Researcher: The site centres on a strand phenylalanine, with aromatic and aliphatic antibody side chains gathered around it. The target is a gammaproteobacterial protein containing a bifunctional deaminase-reductase C-terminal domain.

Its sequence is MFGLGKQRLSLSTKECELIDNQISEVLHNVMARLISGDFLVAGGTSVLIKKYEIDSRPLIISICDDGVVDIAGQEKNVESISSLLRKNQ

The starting antibody Fv is VH: EVQLVESGGGVVQPGGSLRLSCAASGFTLSKYDMHWVRQAPGKGLEWVSVITSDTGRKYYADSVKGRFSISRDDSKNSLYLQMNSLRTEDTALYYCAKDQNRDTGEIKRRNLKLVVWGQGTTVTVSS VL: QSVLTQPPSASGTPGQRVTISCSGSSSNSVLIGVNWYQQLPGTAPKLLIYSDDKRPSGVPDRFSGSKSGTSASLAISGLQSEDEADYYCAAYRSFRKGVFGGGTKLTVL

Predicted complex (target, then binder):
Amino acid sequence: MFGLGKQRLSLSTKECELIDNQISEVLHNVMARLISGDFLVAGGTSVLIKKYEIDSRPLIISICDDGVVDIAGQEKNVESISSLLRKNQ
Amino acid sequence: EVQLVESGGGVVQPGGSLRLSCAASGFTLSKYDMHWVRQAPGKGLEWVSVITSDTGRKYYADSVKGRFSISRDDSKNSLYLQMNSLRTEDTALYYCAKDQNRDTGEIKRRNLKLVVWGQGTTVTVSS
Amino acid sequence: QSVLTQPPSASGTPGQRVTISCSGSSSNSVLIGVNWYQQLPGTAPKLLIYSDDKRPSGVPDRFSGSKSGTSASLAISGLQSEDEADYYCAAYRSFRKGVFGGGTKLTVL
């Protein structure tokens, strides 16, 4: 699929460690493989970025320290993962 | 020239309180993330807390969350660790450490890059 | 117990190459910017490797780091007697929360 997608989510908690754990569990259950992580800071805002591989395609998860989550990657994977995260609240 | 000197350690009973200080020289403390790291006798290093350079956000290890409070005083160029409800497992040599990361307004990769350490101050919690 | 696992000990003879591993747990343990610290007996720790594989000024190039996924490695080539020390890996566990490995005591035989 040549379509790339992006979705922004607000989960039921704003505790970033809990958000990270919740996302990690969902991605583990769909057999996504963690490739790398990075921690970026700009202007007092922190972002945890984790790159996964699912179905041999990249999926990028970004968790901001205000609890906002961005999901980017193959459109169908972004839609599928976003749906699972909303249900698992 | 860059130095960190910890003080305020001592012997205290369980349930007691103690305040550690870390005086910085050779750099402006508020421009860097500052950490506390402890080492129990004969044990490994344990990360304790950080205060961030820009907004002063504070993060704690689960083992001390709710009991310890990190702070800084920019006018004294000093870092503090207020330790309350102390337990015997808090017995350790406490280091303060300077992160090399600073907020410049640019997007920067951050890591736990502790470039300067003090010699530590000893806290003993015993009944 | 530490989220980062290191062997408790390692050993080698002068001139040899020794590796020390550091591994996180499953997909919940992200190794973000793995650093290595050397602690000589009776001294404060010293930064040895940062950002997985970079050396600060003054650290000999016989020290090297690497990372693959949730695992990292410190290699010491041309082992010398002064390398006898405790070695710790460290990383961010989550937002700004640091974690150290349990440490590895390196003995030079």
């Amino acid at each position: 699929m040549f379509g790339l997608g992006k979705q922004r989510l607000s989960l039921s908690t704003k505790e970033c460690e809990l958000i990270d754990n919740q996302i990690s569990e969902v991605l583990h259950n769909v057999m996504a493989r963690l490739i790398s992580g990075d921690f970026l800071v700009a202007g007092g805002t922190s972002v945890l970025i984790k790159k996964y591989e699912i179905d041999s395609r990249p999926l990028i998860i970004s968790i901001c320290d205000d609890g906002v989550v961005d999901i980017a990657g193959q459109e169908k994977n972004v839609e599928s993962i976003s749906s699972l995260l909303r249900k698992n609240q | 020239e860059v130095q960190l000197v910890e003080s305020g350690g001592g012997v205290v009973q369980p349930g007691g309180s103690l305040r550690l200080s870390c005086a910085a020289s050779g750099f402006t403390l508020s421009k860097y993330d500052m950490h506390w790291v402890r080492q129990a006798p004969g044990k490994g290093l344990e990360w304790v807390s950080v205060i961030t350079s820009d907004t002063g956000r504070k993060y704690y290890a689960d083992s001390v969350k709710g009991r310890f409070s990190i702070s800084r005083d920019d006018s004294k160029n000093s870092l503090y660790l207020q330790m309350n409800s102390l337990r015997t497992e808090d017995t350790a040599l406490y280091y303060c450490a300077k992160d090399q990361n600073r907020d410049t307004g640019e997007i920067k990769r951050r890591n736990l890059k502790l470039v300067v350490w003090g010699q530590g101050t000893t806290v003993t919690v015993s009944s | 117990q530490s989220v980062l696992t290191q062997p408790p000990s390692a050993s080698g003879t002068p001139g040899q190459r020794v590796t020390i591993s550091c591994s996180g747990s499953s997909s919940n343990s992200v190794l973000i910017g793995v650093n290595w610290y050397q602690q000589l007996p009776g001294t404060a720790p010293k930064l040895l490797i940062y950002s997985d594989d970079k050396r600060p000024s003054g650290v000999p190039d016989r020290f090297s780091g690497s990372k693959s996924g949730t695992s990292a490695s410190l290699a010491i080539s041309g082992l010398q007697s002064e390398d006898e020390a405790d070695y710790y890996c460290a990383a961010y566990r989550s937002f700004r929360k640091g974690v150290f490995g349990g440490g590895t005591k390196l003995t030079v035989l």

Modeller: That residue is Phe39. Every structure and outcome here is a computed prediction, not a measurement. Numbering is sequential along each chain; antibody residues are marked VH or VL, and the rest are the target's.

Researcher: Take VH arginine 109 to asparagine with VL isoleucine 32 to glutamine. The arginine forms a salt bridge with Asp38, and the isoleucine rests against Asp38, Phe39 and Leu48.

Modeller: The pair ranks far worse than the parent sequence, the best design so far, and yields no reliable binding geometry. Losing the charge pair or making a hydrophobic contact polar could each be responsible.

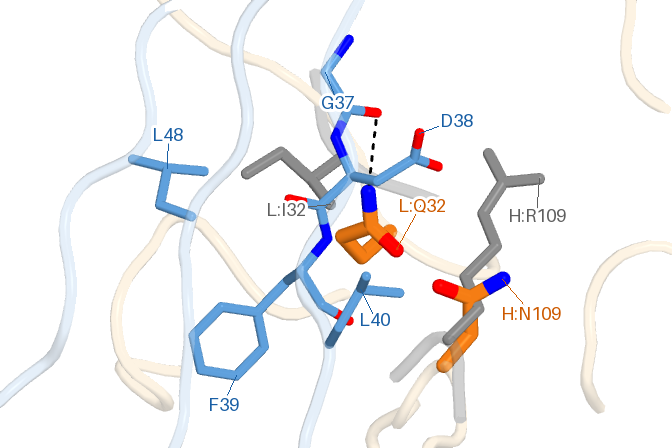
VL isoleucine 32 to glutamine and VH arginine 109 to asparagine near Asp38 and Phe39, with old side chains gray, new ones orange and target residues blue. These views use one predicted model apiece and draw its polar contacts as dashes; the text goes by what most predictions agree on, which may be fewer bonds.

Researcher: And at those positions, VH arginine 109 to phenylalanine with VL isoleucine 32 to leucine?

Modeller: That scores below the parent sequence, again without a dependable structure. Hydrophobicity alone apparently isn't enough; shape may matter too.

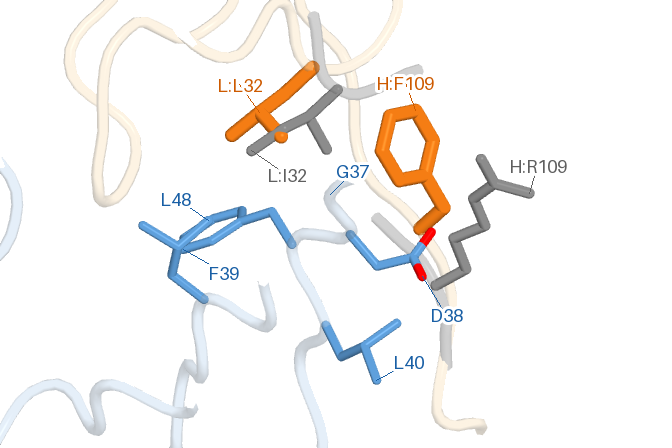
VL isoleucine 32 to leucine and VH arginine 109 to phenylalanine near Asp38, Phe39 and Leu48.

Researcher: What about VH isoleucine 107 to tyrosine and VL lysine 97 to arginine? The isoleucine touches Leu40 and Ala42; the lysine pairs with Glu17.

Modeller: The ranking hardly moves. The tyrosine additionally reaches Val41 and Val47, and the arginine preserves the salt bridge. Both positions seem tolerant, but neither swap is kept.

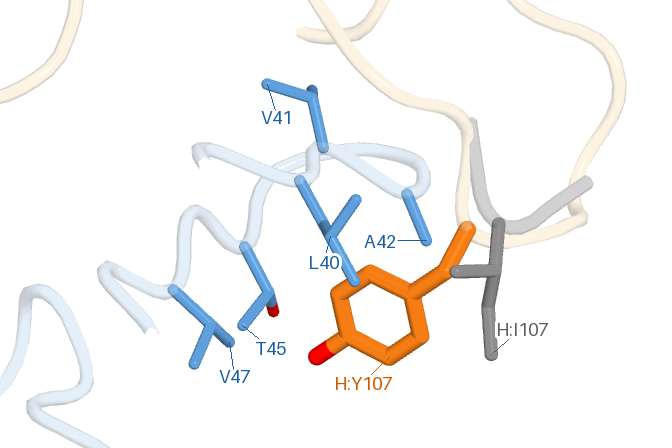
VH isoleucine 107 to tyrosine near Leu40, Val41, Ala42 and Val47.

Researcher: VH glutamate 106 grazes Val41 and Ala42, and VL serine 27 grazes His28. Suppose we change glutamate 106 to phenylalanine and serine 27 to tyrosine.

Modeller: It scores about level. The phenylalanine only brushes Val41, while the tyrosine lies against Ser24, Glu25 and His28. That patch is probably peripheral.

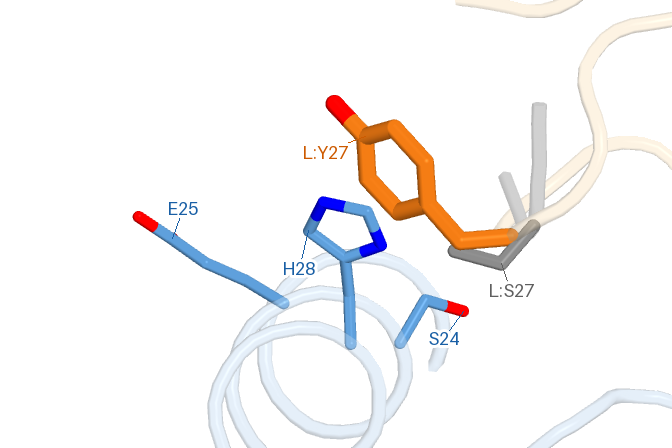
VL serine 27 to tyrosine near Ser24, Glu25 and His28.

Researcher: How about VH lysine 108 to tyrosine with VL phenylalanine 95 to proline? The lysine's backbone hydrogen-bonds to Val41's, and the phenylalanine nestles among Cys16, Phe39, Leu48, Ile63 and Asp65.

Modeller: This underperforms in silico, and its placement is uncertain. I suspect the proline, which removes a well-surrounded ring and constrains the loop's backbone.

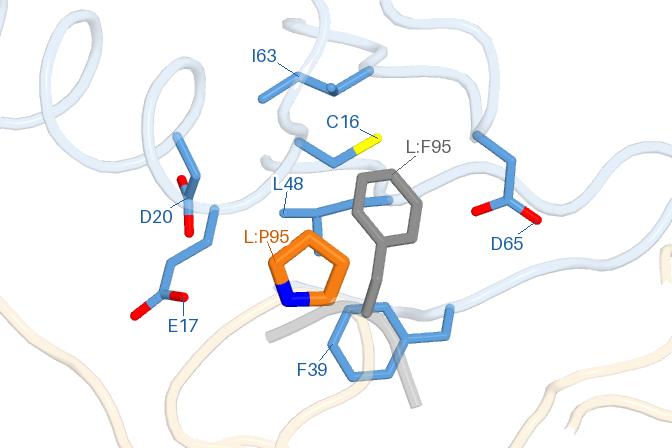
VL phenylalanine 95 to proline near Cys16, Phe39, Leu48 and Ile63.

Researcher: Now pair VL phenylalanine 95 to proline with VH aspartate 103 to asparagine. That aspartate hydrogen-bonds to the Gly44 backbone.

Modeller: It also ranks worse, with no trustworthy geometry. The shared proline becomes the stronger suspect, though it never appears alone.

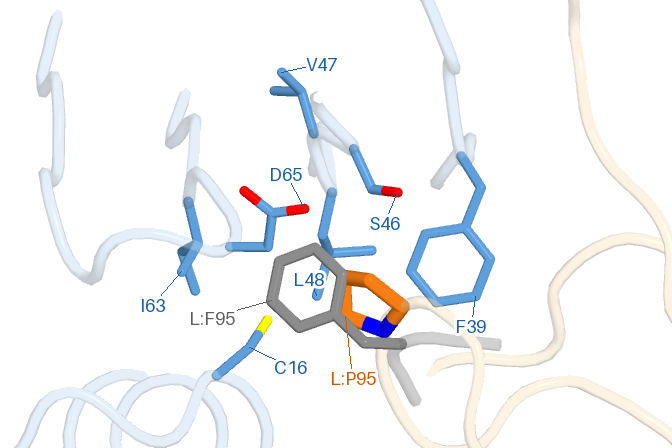
VL phenylalanine 95 to proline near Phe39, Ser46, Val47 and Leu48.

Researcher: Consider VH isoleucine 107 to methionine, beside Leu40 and Ala42, plus VL serine 27 to leucine, at the edge of His28.

Modeller: Predicted binding is essentially unchanged. The methionine adds Val41 and the leucine settles against His28. Again, extra contact at these positions seems to count for little.

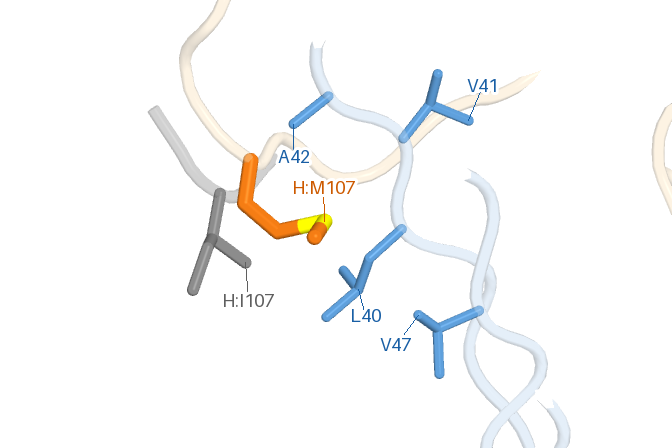
VH isoleucine 107 to methionine near Leu40, Val41 and Ala42.

Researcher: Then VH aspartate 54 to tyrosine and VH arginine 109 to serine? The aspartate hydrogen-bonds to the Gly44 backbone, and the arginine bridges to Asp38.

Modeller: They rank about even with the parent sequence, which stays. The tyrosine finds no lasting contact, while the serine hydrogen-bonds to Asp38. The salt bridge therefore looks dispensable, shifting suspicion for the earlier losses toward VL Ile32's replacement.

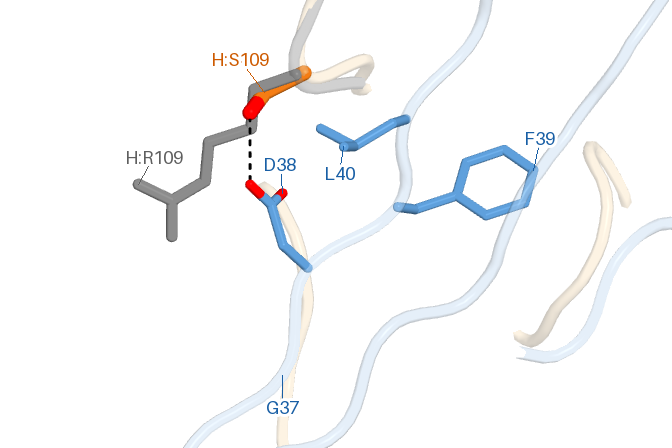
VH arginine 109 to serine near Asp38 and Leu40.

Researcher: What of VH lysine 108 to tyrosine with VH arginine 110 to leucine? Their backbones hydrogen-bond to those of Val41 and Phe39, respectively, and the arginine lies against both residues.

Modeller: This ranks better and becomes the parent sequence. Both backbone bonds survive, the tyrosine adds packing against Val41, and the leucine covers Phe39 and Val41. Uncharged side chains plausibly suit this hydrophobic strand better, though I can't divide the credit.

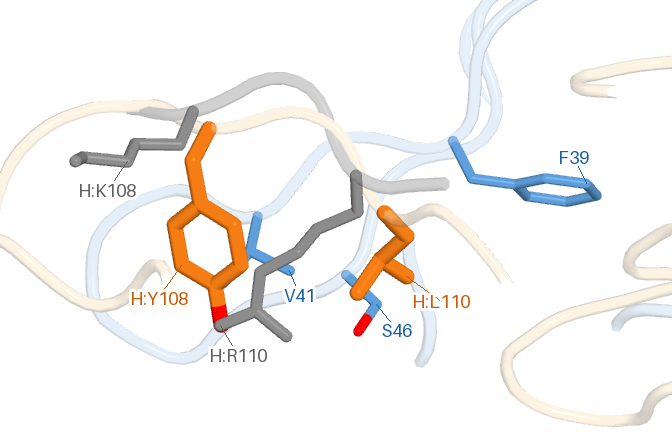
VH arginine 110 to leucine and VH lysine 108 to tyrosine near Phe39 and Val41.

Researcher: From there, take VL serine 94 to arginine and VL lysine 97 to arginine. The serine touches Glu17, while the lysine now lacks a steady partner.

Modeller: The pair is predicted to diminish binding. Yet VL Arg94 gains a salt bridge to Asp20 and a hydrogen bond to Asn21, and VL Arg97 pairs with Glu17. Those contacts don't explain the decline, although VL Phe95 does lose touch with Ser46.

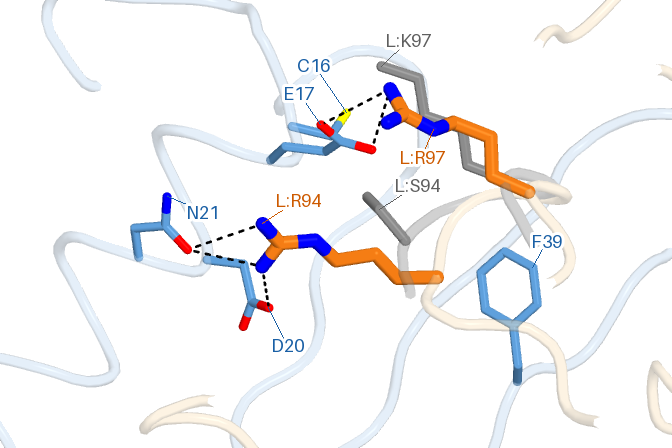
VL serine 94 to arginine and VL lysine 97 to arginine near Glu17, Asp20 and Asn21.

Researcher: And VH threonine 55 to isoleucine with VL phenylalanine 95 to lysine? The threonine touches Gly44; the ring's pocket now also includes Ser46, Val47 and Cys64.

Modeller: That scores below the parent sequence. The isoleucine makes no steady contact, and the lysine pairs with Glu15 but retains only Cys16 from the pocket. A salt bridge is probably poor compensation for so much hydrophobic packing.

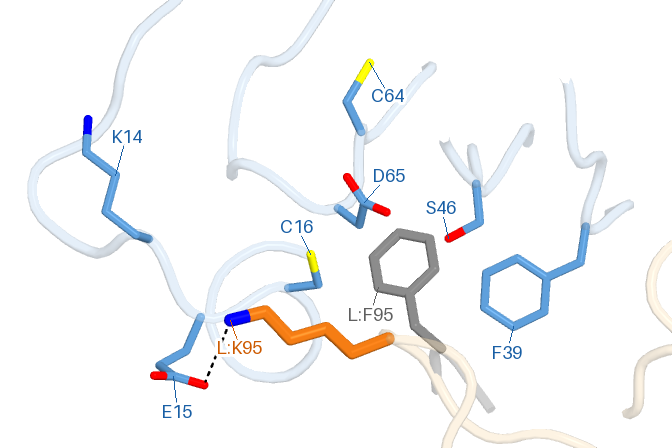
VL phenylalanine 95 to lysine near Glu15, Cys16 and Phe39.

Researcher: How does VL tyrosine 92 to arginine fare with VL serine 94 to histidine? They touch Phe39 and Glu17, respectively.

Modeller: The ranking is much the same, so neither is kept. The arginine still lies against Phe39, as its long chain and flat tip allow. The histidine touches Cys16 and Glu17 and hydrogen-bonds to Asp20, with no evident net benefit.

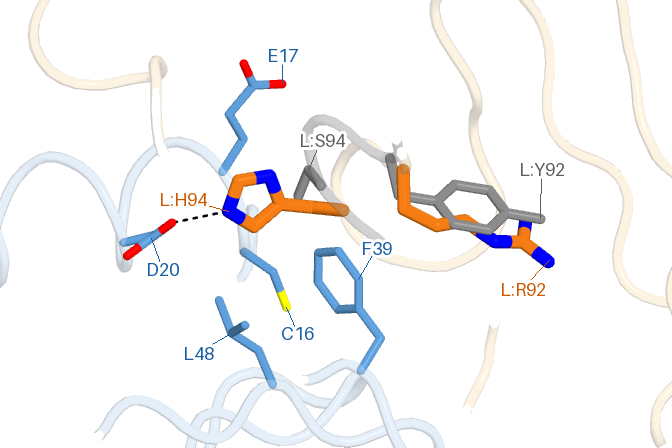
VL serine 94 to histidine and VL tyrosine 92 to arginine near Glu17, Asp20 and Phe39.

Researcher: Take VH arginine 109 to histidine and VL arginine 96 to tyrosine. The former bridges to Asp38 and touches Leu40; the latter now only skims Val41 and Ser46.

Modeller: This outperforms the parent sequence in silico by a wide margin and replaces it. The histidine hydrogen-bonds to Asp38, while the tyrosine sits against Phe39 and hydrogen-bonds to Ser46. VH Lys65 also gains a salt bridge with Glu15. The tyrosine, offering both ring and hydroxyl, is a plausible contributor, but the swaps aren't separated.

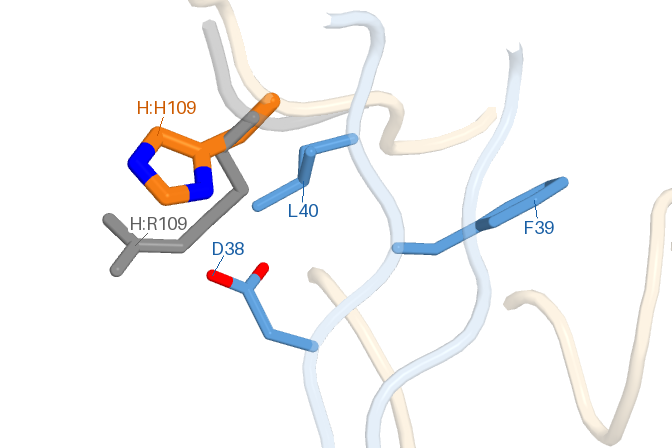
VH arginine 109 to histidine near Asp38, Phe39 and Leu40.

Researcher: What about VH aspartate 103 to glutamate with VL tyrosine 96 to lysine? The aspartate has no stable contact now, and the tyrosine engages Phe39 and Ser46.

Modeller: It ranks far worse. The glutamate finds no partner either, and the lysine scarcely reaches Phe39 or Ser46. Losing the ring's packing and the hydrogen bond is the likely cost.

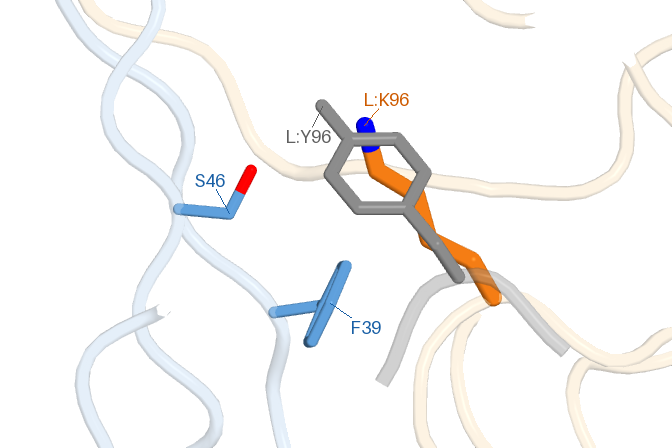
VL tyrosine 96 to lysine near Phe39 and Ser46.

Researcher: Suppose VL phenylalanine 95 to leucine, in the pocket, accompanies VL tyrosine 96 to phenylalanine, beside Phe39 and Ser46.

Modeller: That is predicted to diminish binding. The leucine misses Leu48, Ile63 and Cys64, while the new phenylalanine trades Phe39 and Ser46 for Val41. The pocket may need the larger side chain, and the hydroxyl may position the neighbouring ring.

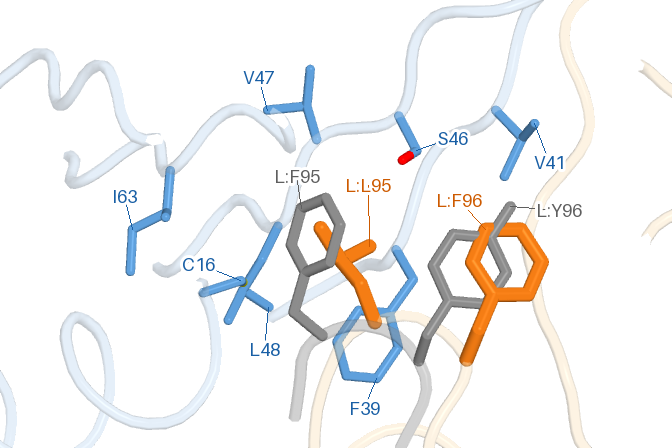
VL phenylalanine 95 to leucine and VL tyrosine 96 to phenylalanine near Phe39, Val41, Leu48 and Ile63.

Researcher: And VL serine 94 to asparagine with VL tyrosine 96 to serine? The existing serine now hydrogen-bonds to Asp20, and the tyrosine holds Phe39 and Ser46.

Modeller: These score far below the parent sequence. The asparagine touches Asp20 without the hydrogen bond, and VL Ser96 only brushes Phe39. A hydroxyl on so short a side chain presumably cannot stand in for tyrosine.

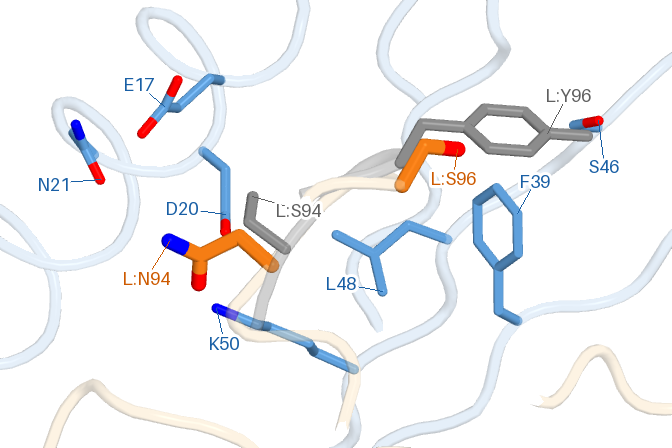
VL serine 94 to asparagine and VL tyrosine 96 to serine near Asp20, Phe39 and Ser46.

Researcher: Consider VH aspartate 103 to asparagine, where there is no steady contact, with VL tyrosine 92 to glutamate, against Phe39.

Modeller: The design underperforms heavily in silico, with no reliable placement. Since arginine is tolerated at VL 92, a negative charge beside Phe39, on an acidic site, may be the problem. The asparagine could contribute too.

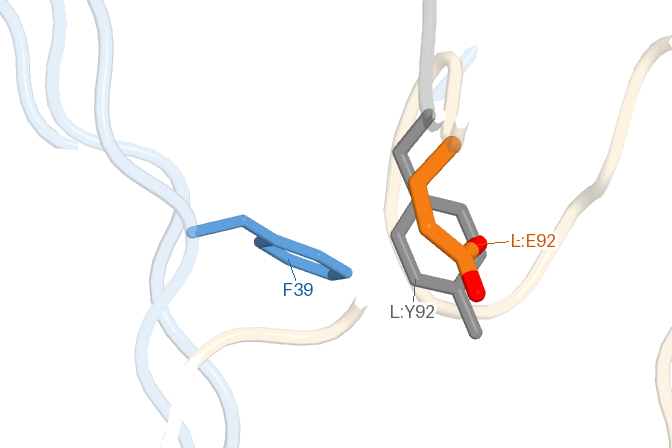
VL tyrosine 92 to glutamate near Phe39.

Researcher: What about VL asparagine 28 to proline and VL isoleucine 32 to valine? The asparagine grazes His28 and Leu34; the isoleucine covers Gly37, Asp38 and Phe39.

Modeller: They rank far worse. The proline touches Ser24, the valine keeps the isoleucine's partners, and VL Tyr96 loses its packing against Ser46. Contacts hardly explain so large a drop; proline may reshape the loop, or valine may fit more loosely.

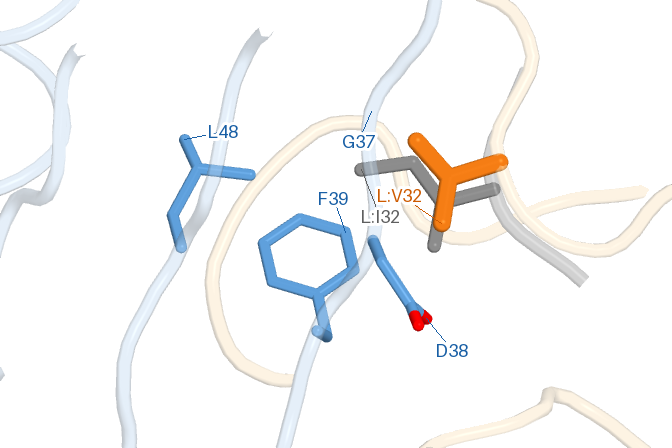
VL isoleucine 32 to valine near Gly37, Asp38 and Phe39.

Researcher: Which design comes out best overall?

Modeller: The one carrying VH Tyr108, VH His109, VH Leu110 and VL Tyr96. It ranks far better than the start, with a moderately confident predicted interface.

Its sequence is VH: EVQLVESGGGVVQPGGSLRLSCAASGFTLSKYDMHWVRQAPGKGLEWVSVITSDTGRKYYADSVKGRFSISRDDSKNSLYLQMNSLRTEDTALYYCAKDQNRDTGEIYHLNLKLVVWGQGTTVTVSS VL: QSVLTQPPSASGTPGQRVTISCSGSSSNSVLIGVNWYQQLPGTAPKLLIYSDDKRPSGVPDRFSGSKSGTSASLAISGLQSEDEADYYCAAYRSFYKGVFGGGTKLTVL

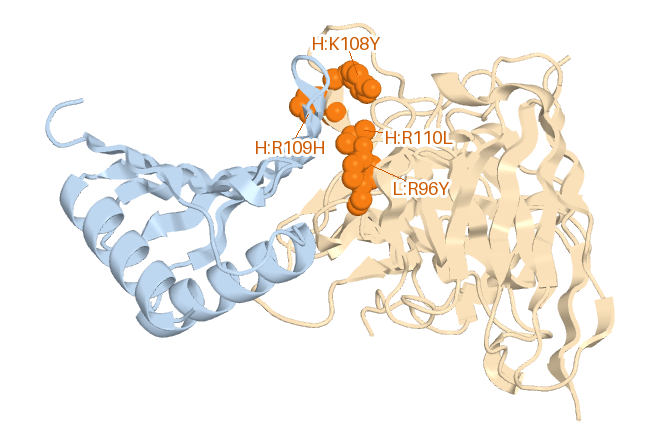
The final complex, with the target pale blue, the binder pale orange and the side chains that differ from the start as orange spheres.

Researcher: So what does this target want from a binder?

Modeller: The predictions favor surrounding Phe39 with well-fitted, largely hydrophobic side chains. That means phenylalanine at VL 95, filling the pocket with Cys16, Leu48 and Ile63, and tyrosine at VL 96, also hydrogen-bonding to Ser46. Isoleucine appears preferred at VL 32, while VL 92 accepts tyrosine or arginine.

Along the strand, they favor backbone hydrogen bonds to Val41 and Phe39 from VH Tyr108 and VH Leu110, with a hydrogen-bonding side chain such as histidine at VH 109 facing Asp38. Extra contacts from VH 107 or VL 27 bring no evident gain.

Because every swap comes paired, individual preferences remain inferences. Still, the predictions argue against proline in these VL loops, glutamate at VL 92, smaller or charged replacements at VL 95 and 96, and trading hydrophobic packing for a salt bridge.